Mutational analysis of a minibinder against a DUF4390 domain-containing protein

The target is a DUF4390 domain-containing protein from Candidatus Cloacimonadota.

Target sequence: MLEALSKQITTLVIAAGSLFSSHVTPIFDNCSYRLQDDVLVFSGRIVNCYTKDIEQIMQSGQQILLEFTYRIHEQGSEIPLHVNSETHSIKYDVVDRFFTIDKTEERENFIFLDFNEAKQHFILLENLNIQHIDFFEEGREYFFEVTASLHPVYLEEMEKNIELMKYWNNKPATYRSPAFSLHDLES

Starting binder sequence: MSEEERKAELEVIKAELLSIVDAFFNSIIDFLDSERPKLKGEGAPANRRTYEKVVKINMIISVGIRALQ

Co-folded model of the target and the binder:
Amino acid sequence: MLEALSKQITTLVIAAGSLFSSHVTPIFDNCSYRLQDDVLVFSGRIVNCYTKDIEQIMQSGQQILLEFTYRIHEQGSEIPLHVNSETHSIKYDVVDRFFTIDKTEERENFIFLDFNEAKQHFILLENLNIQHIDFFEEGREYFFEVTASLHPVYLEEMEKNIELMKYWNNKPATYRSPAFSLHDLES
Amino acid sequence: MSEEERKAELEVIKAELLSIVDAFFNSIIDFLDSERPKLKGEGAPANRRTYEKVVKINMIISVGIRALQ
């Protein structure tokens, strides 16, 4: 049974070697930043980021990784003063039918039975630590950027990658803060 | 071959492919339902890994097939 089914699946994979039918351009939404306990923190979520195909892959049991990269710049400089990243993962247990989400910035995992709740949590950043206030010097202006992108999915059984960013038109979601000074943060 | 003849051939192929996809999904649903008892009994670890692979491959292939539409 399983061997015959595997052969049928392999045949269809050969036929399917190609195109993604729908694309979205995700953006950050509900973004804010503030000083919390002497740390500049950022909150936001990604909207317009799920296609039917992404959702089906999410429910396949294949782990999906979302990487948030954040950079601090002095105003007028193309070279960041600081770069760091955090990762959200989601994986569906197809046998026991629950989602596990891990977030490196929170050092916790989260369990959801409901797919819609899992989807909303997976793309949510709450109080991401950007940098301690002591990093910023008086008399200078700064901005930070946060970008989000999906890692490719490696299918070991086929030795092939699926480039999930194609569903996002190869454009990471990006938030850029307004310019700010140390004084602005402390007000 | 005329433009209309080419379009007619493409529609036939599309219908056949969609029919194969529908039959395959229904077969997979029936298979998955029949295999679930084996995942929770004796010998479960190996059967569980096989089940997980089959589900993953099937759902990802279905994504590729839909992309052809």
């Amino acid at each position: 049974m399983l061997e015959a089914l595997s052969k049928q699946i392999t045949t269809l994979v050969i036929a399917a070697g190609s195109l993604f039918s729908s694309h979205v351009t995700p953006i950050f939404d509900n973004c804010s930043y503030r000083l919390q306990d002497d740390v500049l923190v950022f909150s936001g979520r990604i909207v317009n980021c799920y296609t039917k195909d992404i959702e089906q892959i999410m429910q396949s049991g294949q782990q999906i990784l979302l990487e948030f990269t954040y950079r601090i710049h002095e105003q007028g400089s193309e070279i960041p003063l600081h770069v760091n990243s955090e990762t959200h993962s989601i994986k569906y247990d197809v046998v026991d039918r629950f989602f596990t989400i891990d977030k490196t910035e929170e050092r916790e995992n989260f369990i959801f039975l409901d797919f819609n709740e899992a989807k909303q949590h997976f793309i949510l950043l709450e109080n991401l630590n950007i940098q301690h206030i002591d990093f910023f010097e008086e008399g200078r202006e700064y901005f930070f950027e946060v970008t989000a992108s999906l890692h490719p999915v490696y299918l070991e059984e086929m030795e092939k990658n699926i480039e999930l960013m194609k569903y996002w038109n190869n454009k990471p979601a990006t938030y850029r803060s307004p310019a700010f000074s140390l004084h602005d943060l402390e007000s | 071959m005329s433009e209309e003849e080419r379009k007619a051939e493409l529609e036939v192929i599309k219908a056949e492919l969609l029919s194969i996809v529908d039959a395959f999904f229904n077969s997979i649903i029936d298979f998955l339902d029949s295999e679930r008892p084996k995942l929770k009994g004796e010998g479960a670890p190996a059967n569980r890994r096989t089940y997980e692979k089959v589900v993953k491959i099937n759902m990802i292939i279905s994504v590729g097939i839909r992309a052809l539409q």

All structures and binding changes described here are computed predictions, not laboratory measurements.

The first mutant, V54T, alters a valine in the binder's second helix that rests against target Leu2. Here V54T keeps predicted binding about level with the baseline, the best design so far, which remains the starting sequence. Thr54 still meets Leu2, probably because threonine shares valine's branched shape, although binder Phe24 and Thr50 lose contact with target Leu12 and Leu2, respectively.

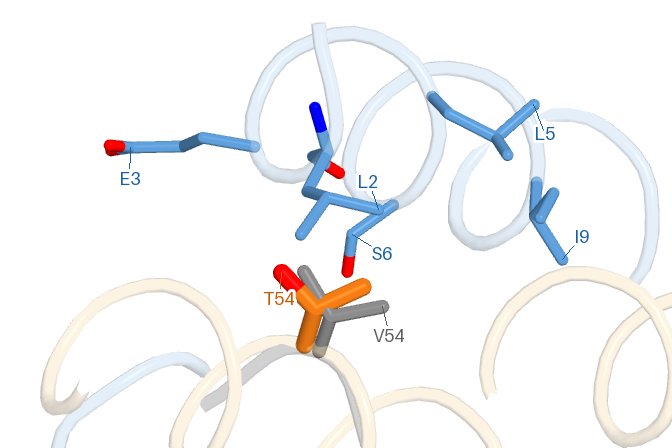
V54T near target Leu2, Leu5 and Ser6, with the old side chain in gray, the new one in orange and target residues in blue. Only one of the repeated predictions is pictured each time, with dashes for its possible hydrogen bonds; the discussion ignores those that don't recur across predictions.

I28F enlarges a first-helix residue that contacts target Leu5. Carrying I28F, the binder is essentially unchanged in predicted binding, and the baseline stands. Phe28 lies against target Leu2 instead, and binder Arg66 reaches target Lys52, while the same Phe24 and Thr50 contacts disappear. Trading one leucine partner for another appears to bring no advantage.

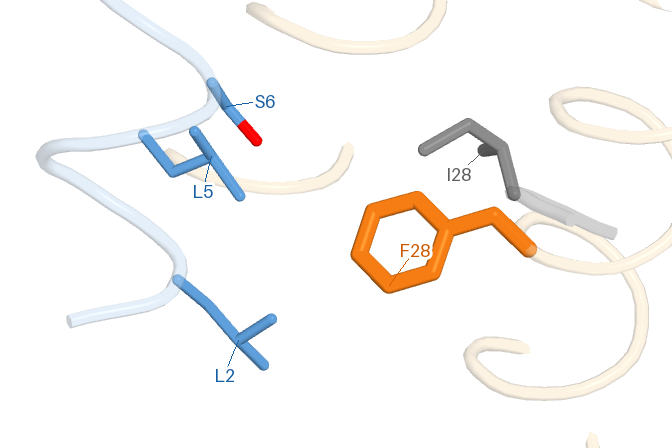
I28F beside target Leu2, Leu5 and Ser6.

E52D/I57H changes binder Glu52, which touches target Val94 near the like-charged Asp93, and binder Ile57, which touches target Ile9 and Glu157. Assuming the binder acquires both mutations, the complex is predicted to be less stable, so neither is kept. The mutant cannot be placed reliably on the target. A shorter acid or a more polar ring could each weaken nonpolar contact, but their effects cannot be separated.

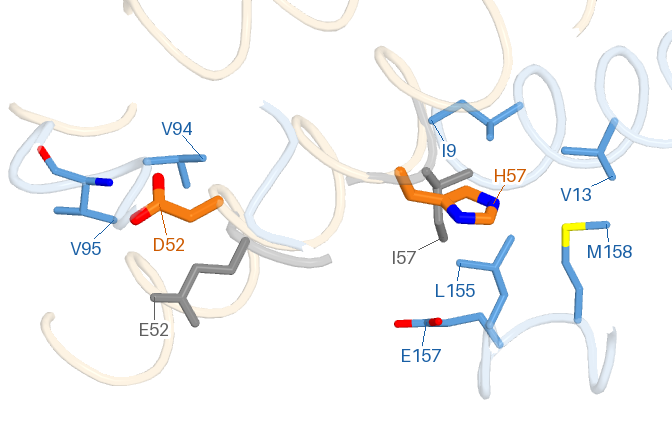
E52D/I57H laid onto the baseline pose, with target Ile9, Val94, Val95 and Glu157.

I60Y/V63S replaces binder Ile60, which sits against target Ser60 and Leu155, and binder Val63, which meets target Asp53 and Gln56. Against the baseline, this variant loses on predicted affinity and is dropped. Its binding geometry is uncertain. Both mutations exchange an aliphatic side chain for one bearing a hydroxyl, and either might spoil the fit.

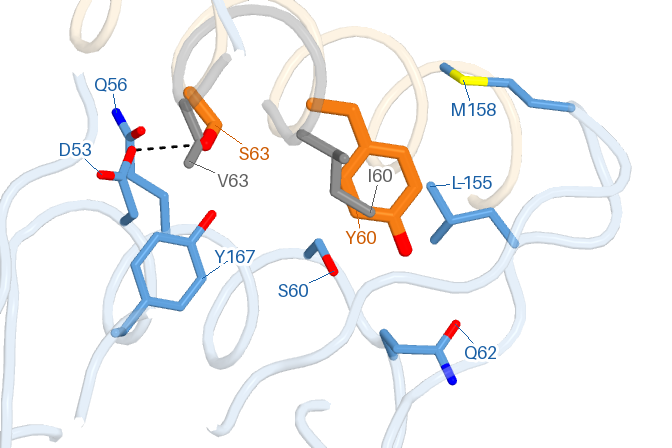
I60Y/V63S among target Asp53, Gln56, Ser60 and Leu155.

V63N/L68Y again changes Val63, together with Leu68, a loop residue near the binder's end that only grazes target Ser18. Relative to the baseline, predicted binding deteriorates, and the pair is discarded. No dependable pose emerges. Both polar replacements of Val63 accompany a predicted loss, suggesting a preference for a nonpolar group, though neither is tested alone.

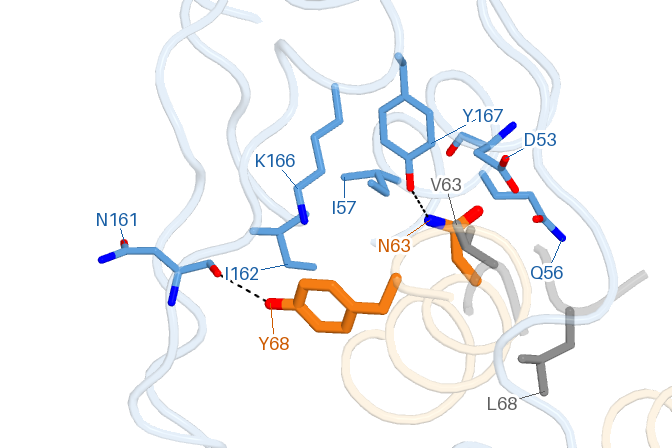
V63N/L68Y with target Asp53, Gln56, Ile57 and Tyr167.

I28A/A67S trims the binder isoleucine facing target Leu5 and adds a hydroxyl to the alanine facing target Leu19. Incorporating I28A/A67S is not expected to alter affinity appreciably, and the baseline is retained. Ala28 has no consistent partner, Ser67 meets target Phe20, and the Phe24 and Thr50 contacts are again lost. The contact between Ile28 and Leu5 seems dispensable.

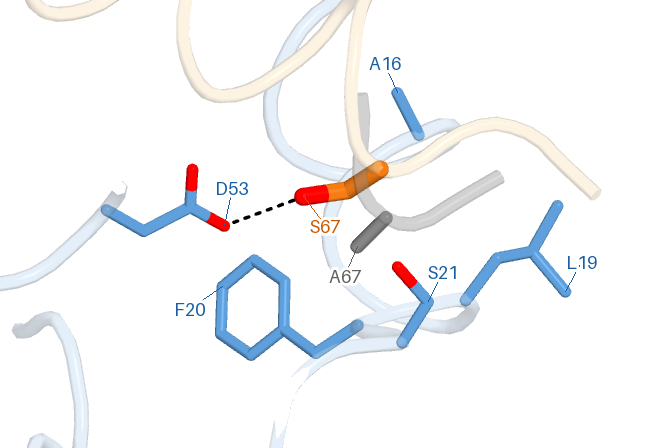
A67S near target Ala16, Leu19 and Phe20.

I28V/K53S shortens the same isoleucine and replaces binder Lys53, which brushes target Glu157. Here the pair keeps modelled binding steady and is not adopted. Val28 makes no lasting contact, and binder Phe24 leaves target Leu12, but Ser53 lies against Glu157 and hydrogen-bonds to it. That bond may be too exposed to water to add much.

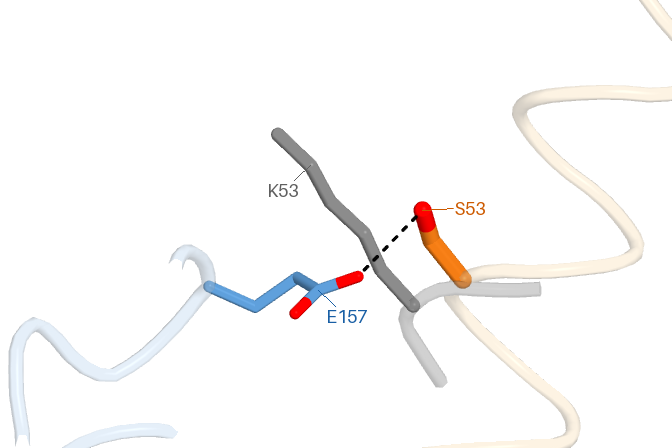
K53S beside target Glu157.

I61F puts an aromatic ring where the binder's isoleucine contacts target Ile9 and Val13. Carrying I61F, the binder is about equal to the baseline in predicted binding, so Ile61 stays. Phe61 spreads across target Leu12, Val13 and Ala16, while binder Lys56 loses contact with target Ser60. This hydrophobic surface appears to accept a larger residue without rewarding it.

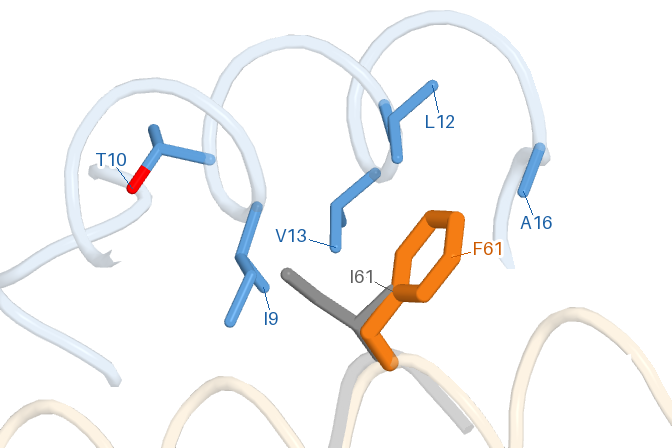
I61F against target Ile9, Leu12, Val13 and Ala16.

I57A cuts back the binder side chain that touches target Ile9 and Glu157. With I57A, the complex is predicted to be about as stable as before, and the baseline is unchanged. Ala57 keeps the Ile9 contact and binder Val54 gains one with target Ser6, although the salt bridge from binder Lys56 to Glu157 is lost. Bulk at position 57 thus seems unnecessary.

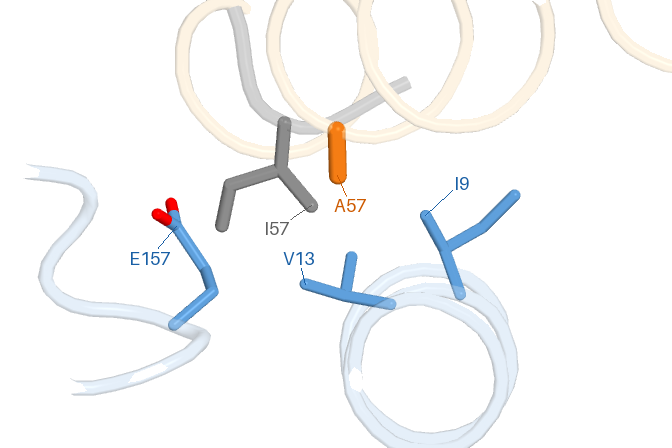
I57A with target Ile9, Val13 and Glu157.

F25Y adds a hydroxyl to a first-helix residue with no regular target contact. Against the baseline, the F25Y variant ties on predicted affinity and is set aside. Tyr25 also has no steady partner, but the pose shifts. Binder Ser62 hydrogen-bonds to target Gln56 and binder Leu68 meets target Ala16, while binder Phe24, Thr50 and Lys56 lose contacts. These gains and losses may cancel.

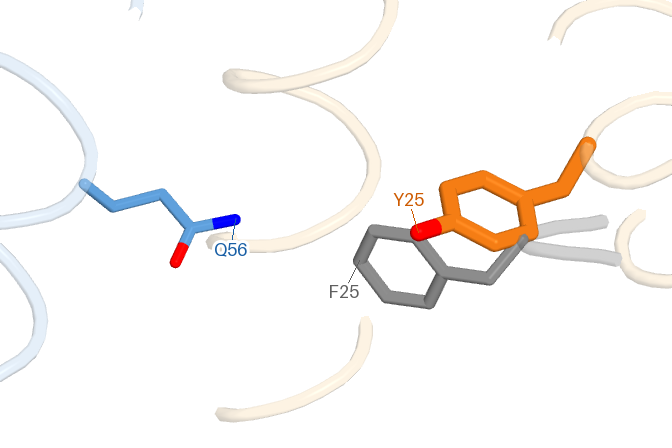
F25Y shown with target Gln56.

E52D/L68K shortens the binder glutamate beside target Val94 and puts a charge on the residue skimming target Ser18. Relative to the baseline, computed binding deteriorates, and neither mutation is carried forward. The model cannot settle on a pose. E52D is now common to two predicted losses, but Leu68 is also replaced in an earlier one, so the cause remains open.

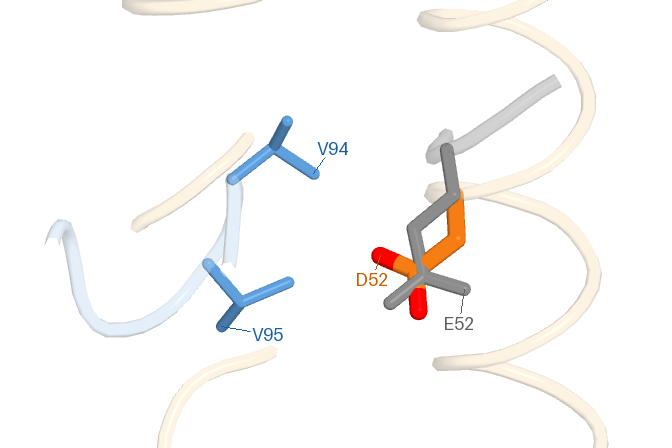
E52D beside target Val94 and Val95.

F24Y modifies the binder ring that rests on target Ile9 and Leu12. Incorporating F24Y is predicted to leave affinity much as it is, and the baseline holds. Tyr24 contacts target Leu5 instead, while binder Thr50 and Ile61 part from target Leu2 and Val13, respectively. The contacts along this stretch of the target appear readily exchangeable.

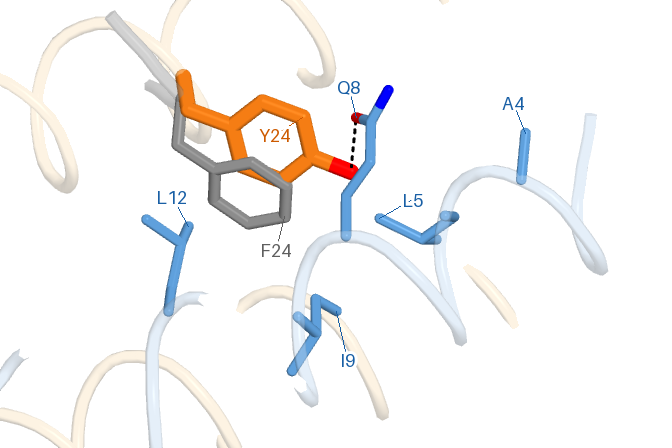
F24Y near target Leu5, Ile9 and Leu12.

I60S places a small polar residue where binder Ile60 meets target Ser60 and Leu155. Here I60S lowers predicted binding and is rejected. The pose is too uncertain to assign contacts, but the single mutation isolates position 60. Serine probably leaves Leu155 poorly covered, and the earlier tyrosine result is also compatible with a need for an aliphatic side chain of about isoleucine's size.

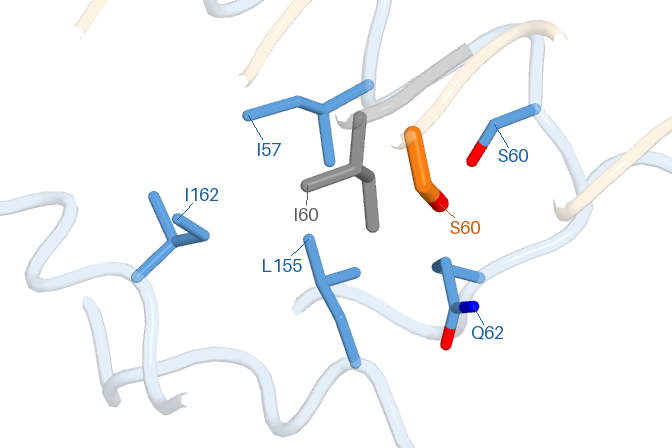
I60S among target Ile57, Ser60, Leu155 and Ile162.

I57Y/I65E changes binder Ile57, next to target Ile9 and Glu157, and binder Ile65, in marginal contact with target Ala16. Carrying both, the binder is roughly unchanged in predicted binding, and the baseline remains. In a shifted pose, Tyr57 hydrogen-bonds to Glu157, Glu65 meets target Ile14, and binder Val21 reaches target Val13. Possibly offsetting this, binder Lys56 loses its salt bridge, and binder Phe24 and Ile61 lose hydrophobic contacts.

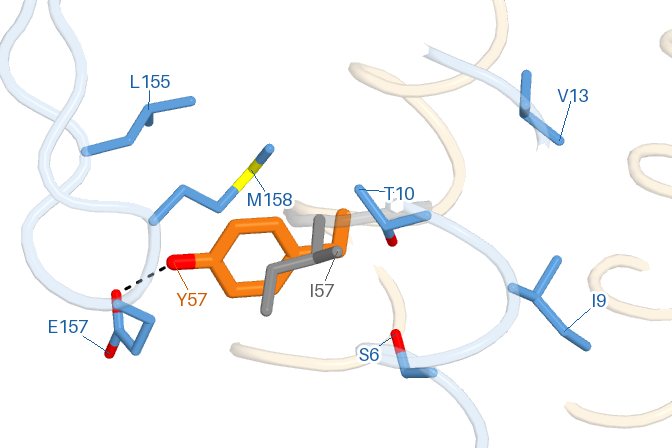
I57Y with target Ile9, Val13, Leu155 and Glu157.

E35Q/N58Y neutralizes a binder glutamate that grazes target Leu2 and enlarges an asparagine with no consistent target partner. Assuming the binder acquires both, the complex is predicted to be far more stable, and this mutant becomes the baseline. The new side chains explain little directly, since Gln35 has no steady contact and Tyr58 only brushes target Gln56. The pose shifts, however, bringing binder Val55, Met59 and Ile60 against target Ser60, Ile57 and Met158, respectively, while binder Phe24, Thr50 and Lys56 lose contacts. Better seating of the second helix is a plausible cause, but neither mutation can be credited individually.

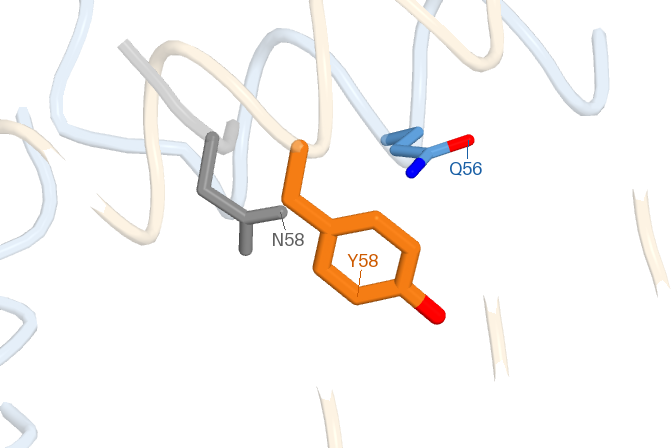
N58Y near target Gln56, with the previous binder laid onto the new pose.

Y51K replaces the binder tyrosine lying on the target loop residues Val94 and Val95. Against the baseline, the Y51K variant wins on predicted affinity and becomes the new baseline. Lys51 keeps both valine contacts and hydrogen-bonds to the Val94 backbone, despite lying near the like-charged target Arg97. Binder Arg36 moves away from Arg97 and trades its hydrogen bond to the Val95 backbone for packing against that residue. Binder Lys56 gains packing with target Gln62, and binder Ile60 leaves Met158. Lysine probably suits this loop because its carbon chain covers the valines while its amine reaches a backbone carbonyl.

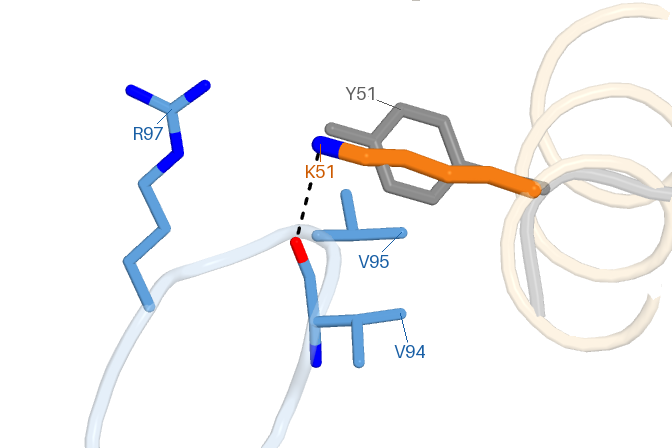
Y51K with target Val94, Val95 and Arg97, the previous binder laid onto the new pose.

E52A truncates the binder glutamate that rests against target Val94. Relative to the new baseline, predicted binding deteriorates sharply, and Glu52 is retained. Ala52 holds no steady contact, and binder Arg36 returns to its hydrogen bond with the target Val95 backbone, close to Arg97. Glutamate's length seems necessary to reach Val94, which would also fit the earlier aspartate mutants.

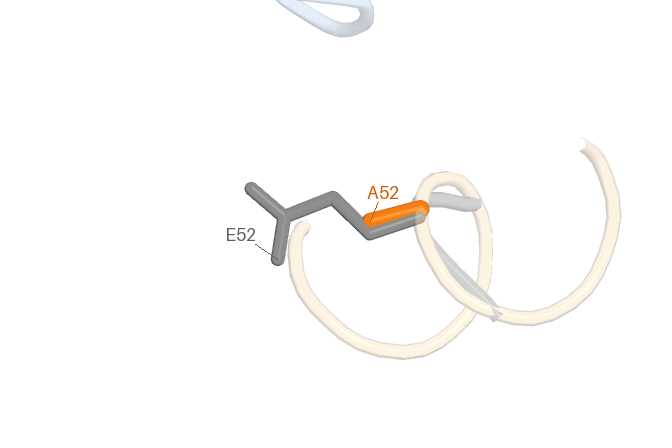
E52A with the previous binder laid onto the new pose and no target residue close enough to be drawn.

R36L/E52D alters binder Arg36 and Glu52, which contact target Val95 and Val94, respectively. Incorporating both is predicted to reduce affinity greatly, so the baseline stands. Leu36 only skims Val95, and Asp52 only skims the two valines. Both shorter side chains probably fall short of the loop, and their shares of the loss are unknown. Every mutant containing Asp52 fares worse, suggesting that negative charge alone is insufficient there.

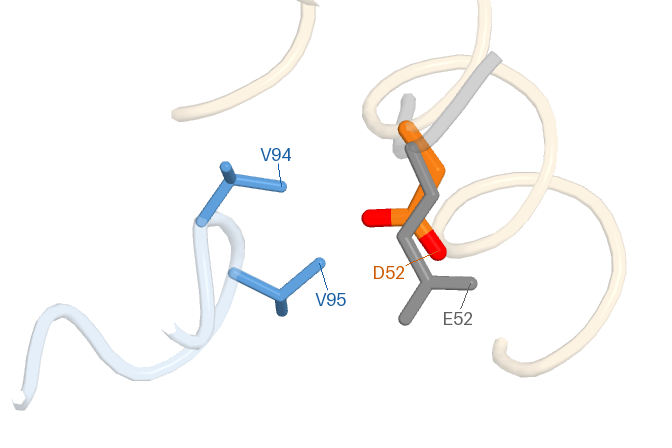
E52D shown with target Val94 and Val95.

The best design overall carries E35Q/Y51K/N58Y. Its interface is modelled with confidence, and it is predicted to bind far better than the starting binder.

Final binder sequence: MSEEERKAELEVIKAELLSIVDAFFNSIIDFLDSQRPKLKGEGAPANRRTKEKVVKIYMIISVGIRALQ

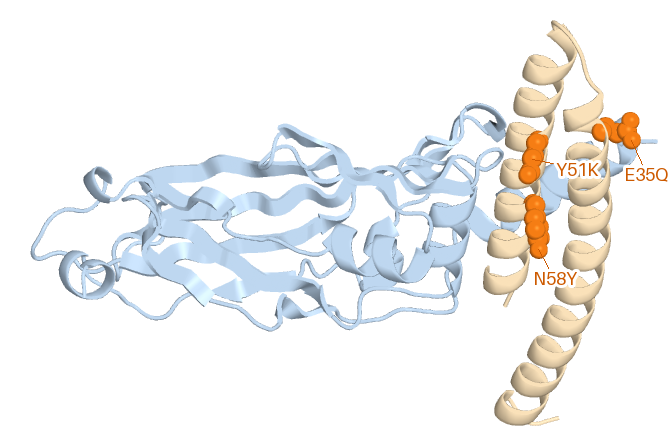
The final complex, with the target in pale blue, the binder in pale orange and the side chains that differ from the start as orange spheres.

The predictions favor long side chains around the target's Val94 and Val95 loop, combining carbon chains for packing with charged ends. Binder Arg36, Arg48, Lys51 and Glu52 cover the valines, with Lys51 bonding to the backbone. Salt bridges join binder Arg48 to target Asp93 and Asp96, and binder Asp33 to target Arg97, although neither binder position is varied here.

Along the rest of the second helix, the modelled interface uses nonpolar residues, with binder Val55, Met59 and Val63 against the target surface formed by Asp53, Gln56, Ile57 and Ser60, and binder Ile60 against target Leu155. Polar residues flank them. Binder Lys56 pairs with target Gln62 and Glu157, binder Ser62 with target Gln56, and binder Arg66 with target Asp53 and Gln56. The predictions also favor Gln35 and Tyr58 as a pair, apparently through their effect on the pose.

The changes to avoid are shortening Glu52, putting a small polar residue at position 60 and, less certainly, making position 63 polar. Varying the binder residues that face the target's N-terminal stretch, such as 24, 28, 54, 57 and 61, brings no predicted gain.